# A minibinder and its variants against a PTS EIIA domain

The target was the PTS EIIA type-1 domain of the PTS system glucose-specific EIIBCA component from Corynebacterium glutamicum.

Target sequence: DPIFAAGKLGPGIAIEPTGNTVVAPADATVILVQKSGHAVALRLESGVELLIHIGLDTVQLGGEGFKVHVERKQQVKAGDPLITFDPEFIRSKNLPLITPVVVSN

Starting binder sequence: MEFVEDRGRRLTREEMGEAFLRDLRDTVQPAVRDGDDFEEIHDWMETFYRVVASMGSRRQARRARRLLRRVEAYRRSQ

Predicted structure:
């Protein structure tokens, strides 16, 4: 996804997901995976570090509703699945799914 | 993946900062209880702090820094 090119994104955006799987927006190294599976950080080949945080307050779910496909230090390619989430489950807990995608460095 | 939609709910930068602050506060206790790697906790908290500092208000950044300092003090007491 070209909107993640270094220097052009600004501090970040928030999106409403239309599917159930967060994929790598570009070739990257996974630098952090939250234990509860709701957030992941990537280092892109450009050197940009991105934080993808699924929903708001979803840390409270303790991992329920999330399936992580990657681990720290893993190399991924654009389109590779990172985290699958259950939108109906998360919404049933009255948590919004709007998803910040922000530059962290 | 940038867009603002007419959905009745949008996030301002301040609202995103508050959401990240809540995540910081809600994460530390379970991670400490479960014995998670403190270096990973610190890396994660510093990442969230940088996000809040870049997009949030100065007040939100100060709150995030205070939380980060609490983890650092806990590490020193280990």
């Amino acid at each position: 996804d070209p909107i993640f090119a270094a220097g052009k994104l600004g501090p970040g955006i928030a999106i409403e997901p239309t599917g159930n799987t967060v994929v790598a927006p570009a070739d990257a190294t996974v630098i952090l995976v939250q234990k509860s599976g709701h957030a992941v950080a990537l280092r892109l080949e450009s050197g940009v570090e991105l934080l993808i945080h699924i929903g708001l307050d979803t840390v409270q779910l303790g991992g329920e509703g999330f399936k992580v496909h990657v681990e720290r230090k893993q190399q991924v390619k654009a389109g590779d699945p990172l985290i699958t989430f259950d939108p109906e489950f998360i919404r049933s807990k009255n948590l919004p799914l709007i998803t910040p995608v922000v530059v962290s460095n | 993946m940038e867009f603002v939609e007419d959905r009745g709910r949008r996030l301002t930068r301040e609202e995103m900062g508050e959401a990240f602050l809540r995540d910081l506060r809600d994460t530390v206790q379970p991670a400490v209880r479960d014995g998670d790697d403190f270096e990973e906790i610190h890396d994660w908290m510093e990442t969230f702090y940088r996000v809040v500092a870049s997009m949030g208000s100065r007040r939100q950044a100060r709150r995030a820094r205070r939380l980060l300092r609490r983890v650092e003090a806990y590490r020193r007491s280990q």

All structures and outcomes described here were computed rather than measured, and real binding may differ.

## M16V

With M16V in the starting binder, predicted binding was comparable, so the starting design remained the parent. M16, in the binder's first helix, had rested against target P100, whereas the shorter valine found no lasting partner. Contacts appeared elsewhere, including those of binder M1 and L11 with target A14, and may have offset the loss.

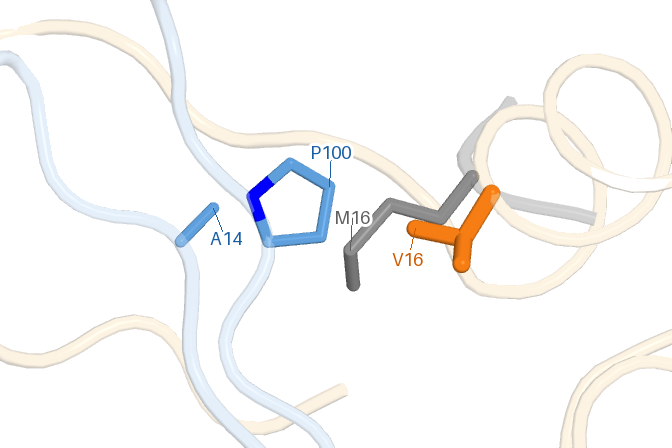
M16V with target A14 and P100, showing the old side chain in gray, the new one in orange and target residues in blue. Here and below, any dashes link polar atoms that lie close in one sampled model; the discussion ignores those that don't recur across predictions.

## W44M/S54R

Introduced into the parent, W44M/S54R produced a gain in predicted binding, and this candidate became the new parent. Both positions lay in the second helix. W44 had packed against target L32 and Q34 and hydrogen-bonded to the latter; methionine kept only the packing on Q34. S54 had merely grazed target P11, while the longer arginine lay against target V103 and hydrogen-bonded to its backbone. The binder also shifted on the target. Because the mutations came together, neither could be given the credit alone.

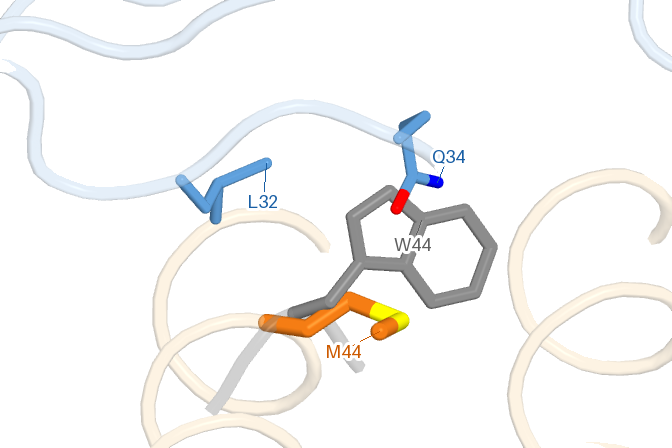
W44M with target L32 and Q34.

## A31V

The next candidate, A31V, greatly worsened predicted binding and was set aside. Neither alanine nor valine at this first-helix position made steady contact with the target, so direct contacts did not explain the result. Valine is bulkier and less suited to a helix, and may have disturbed how this one sat. Consistent with that, binder D23 lost its hydrogen bond to target Q34 and its packing against target H38.

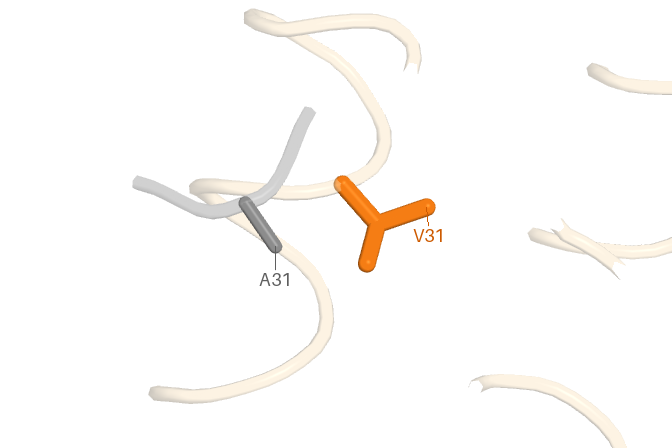
A31V, with the old binder laid onto the new pose and no target residue near enough to draw.

## F48L

Following F48L, the modelled complex showed severely impaired binding, and the parent was kept. From the second helix, F48 had packed against target Q34, L51 and H53. Leucine only brushed Q34 and L51, and neighboring binder residues M44 and T47 lost contacts too. Hydrophobic character alone seemed insufficient where an aromatic ring had supplied reach and a broad face.

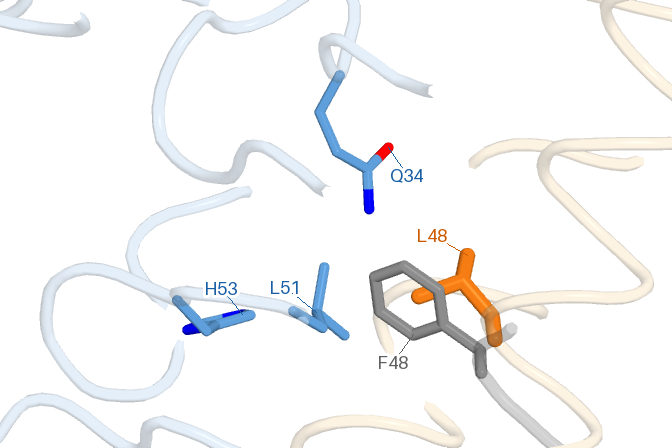
F48L with target Q34, L51 and H53.

## F48Y

The effect of F48Y was to raise predicted affinity, and the mutation was carried forward. Tyrosine preserved the packing on target L51 and, in place of phenylalanine's packing on target Q34 and H53, formed a hydrogen bond to Q34. Binder M44 also gained contact with target L32, although binder D23 gave up its own bond to Q34. A ring tipped with a hydroxyl probably suited this patch, where a nonpolar side chain lay near an amide.

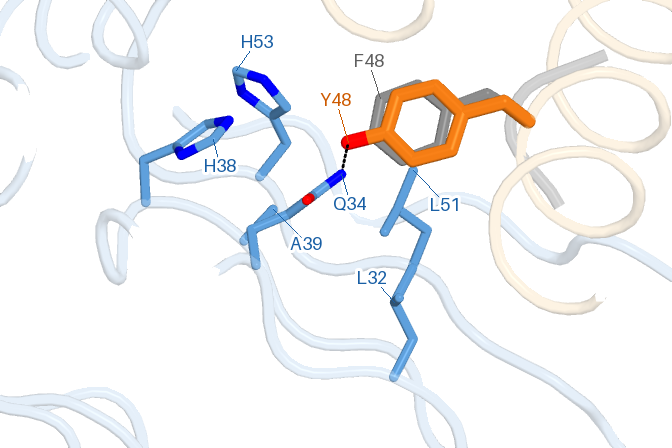
F48Y among target L32, Q34, H38, A39, L51 and H53.

## D6V

Upon mutation D6V, the complex was predicted to form about as readily, and the parent stood. This binder loop residue had touched target P96, and valine added target L56. The extra nonpolar contact brought no net benefit, perhaps because the binder's N-terminal segment lost some contacts as it gained others.

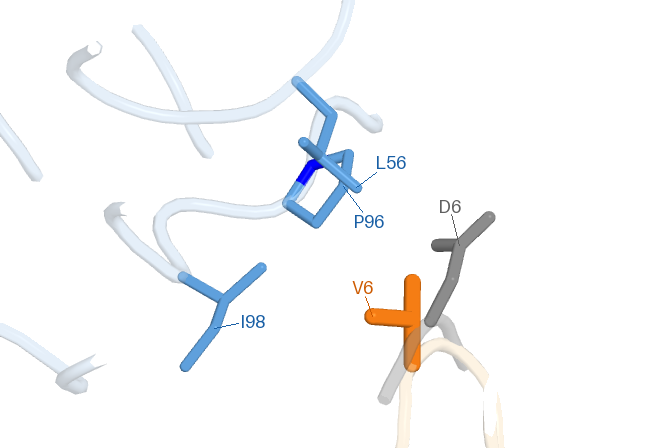
D6V with target L56, P96 and I98.

## E39Q

With E39Q, binding was expected to be poorer, and the mutation was dropped. E39, in the second helix, had only skirted target R72, and glutamine made no steady contact. The mutation removed a negative charge while nearly preserving shape, which suggested that attraction to the arginine mattered even without a close salt bridge.

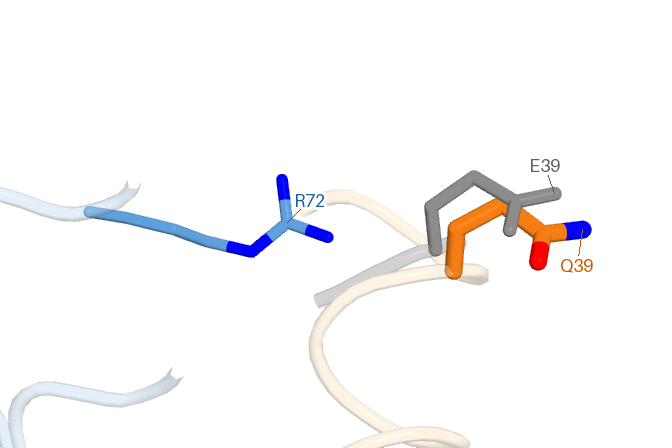
E39Q with target R72.

## R54W

Placed in the parent, R54W produced a large loss in predicted binding and was not retained. Arginine had lain against target P11, V103 and S104 and bonded to the V103 backbone. Tryptophan kept only the contact with P11. Its rigid, bulky ring may have fitted poorly on a surface that a flexible polar chain could follow.

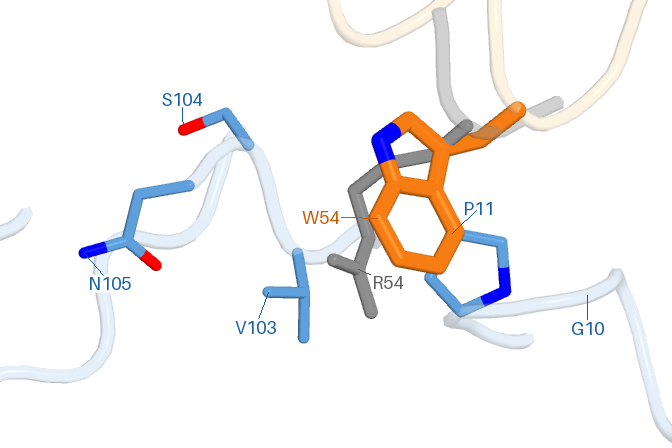
R54W with target G10, P11, V103, S104 and N105.

## E39M

Next came E39M, which worsened computed binding and left the parent in place. Glutamate's glancing contact with target R72 disappeared, and methionine found no stable partner. Since a polar and a nonpolar replacement had both fared worse, the missing charge was the simplest explanation, though so faint a contact could not establish it.

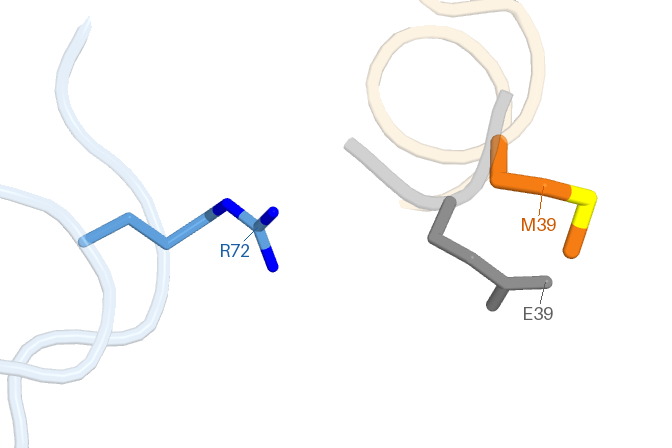
E39M with target R72.

## Y48V

After Y48V, the complex showed far weaker predicted binding, and tyrosine was kept. Valine could not reproduce the hydrogen bond to target Q34 and scarcely reached target L51. Binder F20 lost its packing on L51 as well. Together with F48L, this candidate pointed to a need for an aromatic ring at position 48.

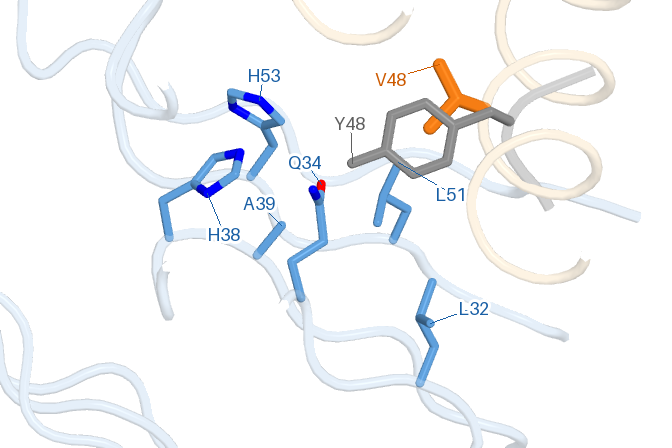
Y48V among target L32, Q34, H38, A39, L51 and H53.

## T27H

What T27H did was lower predicted affinity sharply, so it was discarded. T27, in the first helix, had simply rested on target Q34. Histidine kept that contact, packed against target K35, and hydrogen-bonded to Q34 and the K35 backbone. These added contacts did not account for the decline. Accommodating the larger ring may have carried a cost elsewhere in the interface.

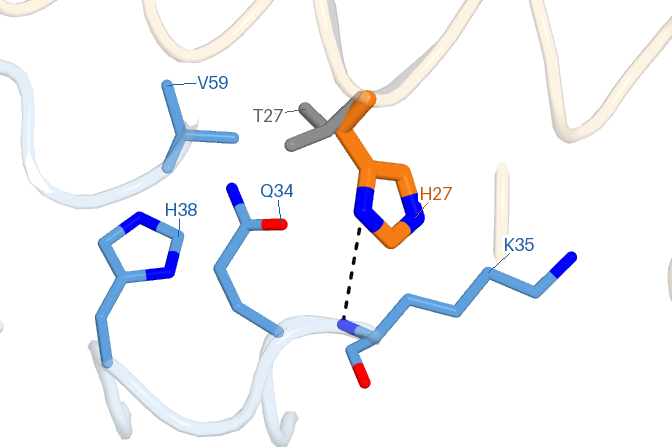
T27H with target Q34, K35, H38 and V59.

## M1N

Upon mutation M1N, the complex was expected to form about as readily, and the parent was unchanged. The binder's terminal methionine had touched target P11, G12 and V102, whereas asparagine held no steady contact. Binder M16 regained target P100. The contacts of M1 had varied from one candidate to another, so it was probably a weak anchor.

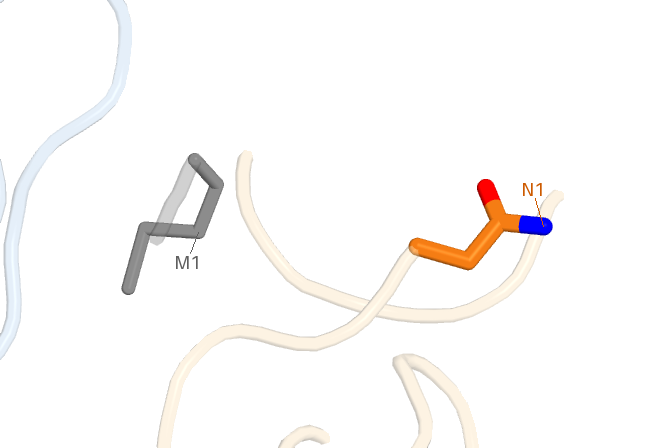
M1N, with the old binder superimposed on the new pose and no target residue close enough to show.

## R54Q

With R54Q, binding was predicted to be comparable, and the parent kept its arginine. Glutamine retained target P11 but lost the packing on target V103 and S104, along with the backbone hydrogen bond. That bond therefore appeared dispensable, although a new one between binder T27 and target Q34 may have compensated. By this comparison, tryptophan's penalty more likely came from its bulk or shape than from the lost bond.

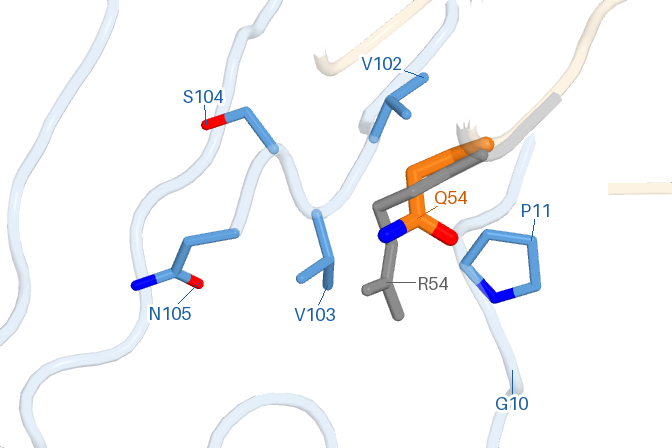
R54Q with target G10, P11 and V102 through N105.

## L11Y

Introduced into the parent, L11Y produced a slight gain in predicted binding and was carried forward. Leucine, on the binder's second strand, had hardly reached target L56, while tyrosine packed against it. The longer aromatic side chain plausibly closed a gap to this nonpolar loop residue. Elsewhere, binder M1 lost contact with target P11, and binder M44 with target Q34.

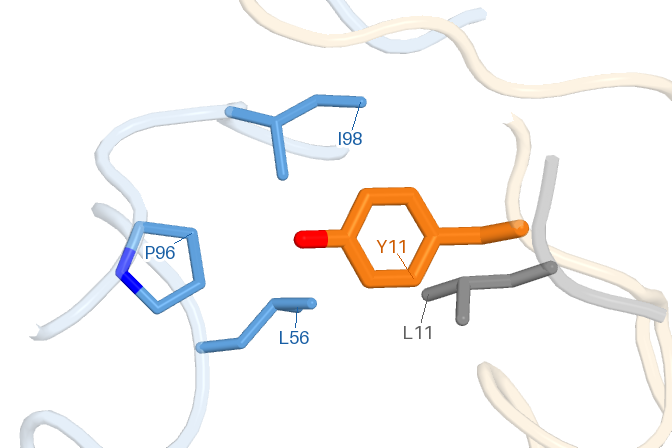
L11Y with target L56, P96 and I98.

## D26I

The following candidate, D26I, left computed binding much as it was and was not adopted. Both aspartate and isoleucine at this first-helix position lay against target V59. Making the side chain nonpolar gave it no new partner, suggesting a contact tolerant of quite different chemistry.

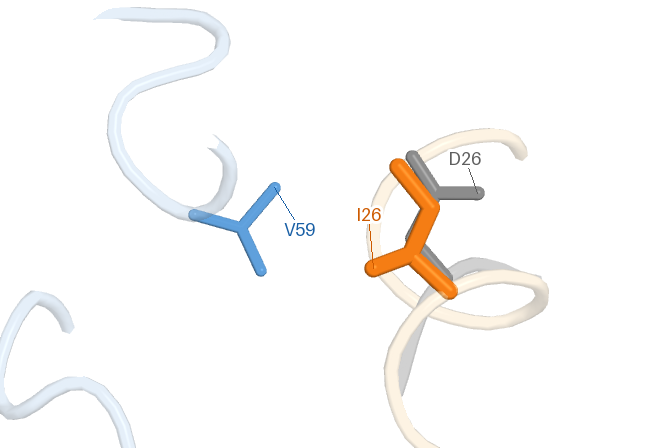
D26I with target V59.

## E5D

Following E5D, the modelled complex showed essentially unchanged binding, and the parent stood. Glutamate, on the binder's first strand, had grazed target I98, while aspartate settled against target P96 and I98. The charge was conserved and, as with D6V, additional packing in this region seemed to count for little.

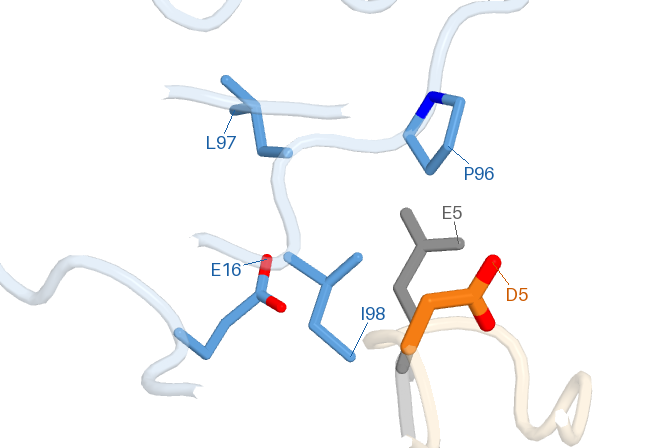
E5D with target E16, P96, L97 and I98.

## E40Q

The effect of E40Q was to leave predicted affinity about the same, so glutamate was retained. Either side chain at this second-helix position packed against target R72. Unlike its neighbor E39, E40 could apparently spare its charge, a difference the contacts did not explain.

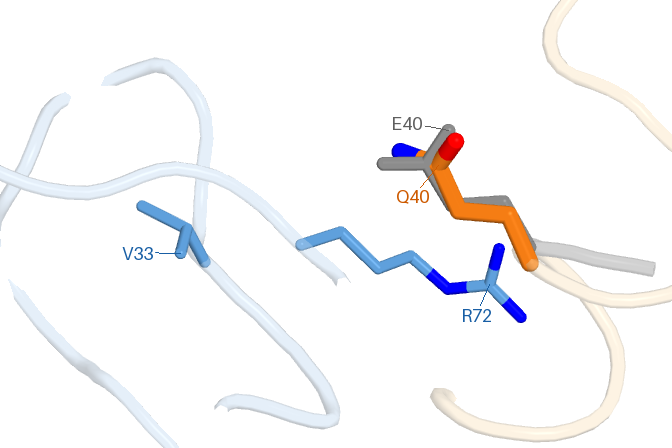
E40Q with target V33 and R72.

## The resulting binder and the target's preferences

The best design combined L11Y/W44M/F48Y/S54R and was predicted to bind far better than the starting binder, with a confidently modelled interface.

Final sequence: MEFVEDRGRRYTREEMGEAFLRDLRDTVQPAVRDGDDFEEIHDMMETYYRVVARMGSRRQARRARRLLRRVEAYRRSQ

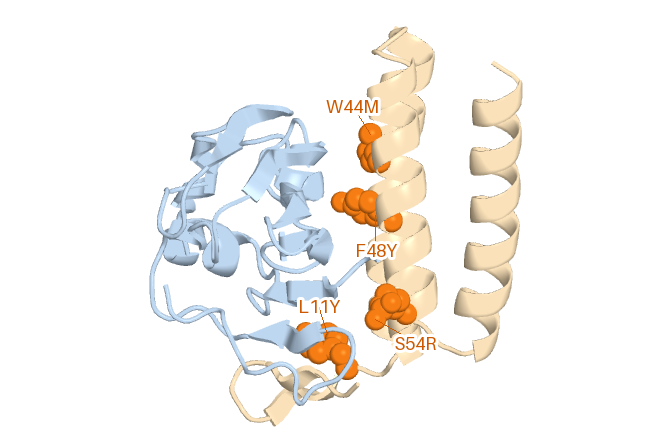
The whole final complex, with the target in pale blue, the binder in pale orange and the side chains that differ from the start as orange spheres.

The predictions favored a nonpolar center laid across the target's strands. Binder F20 covered target L51, H53 and P100, while binder M44, T47, Y48, V51 and M55 together covered target L32, L51 and V102. The clearest preference was for an aromatic ring at position 48, with tyrosine the best tried, probably because it also hydrogen-bonded to target Q34. Tyrosine at position 11 added a little by target L56. Methionine at 44 was favored jointly with arginine at 54, where glutamine, another flexible polar residue, served about equally.

Polar contacts surrounded this center. Binder D23 hydrogen-bonded to target H38 and H53, and binder R22, D36 and D43 formed salt bridges with target D57, K35 and R72, respectively. Like F20, these residues were never mutated, so their importance was inferred from the modelled structure alone.

The predictions disfavored leucine or valine at binder position 48, tryptophan at 54, histidine in place of T27, valine in place of A31, and neutral replacements for E39. The mutations tried at positions 1, 5, 6, 16, 26 and 40 made little difference. Contact alone was thus an incomplete guide, since several residues touching the target could be exchanged, while A31 and E39, which met it barely or not at all, were best preserved.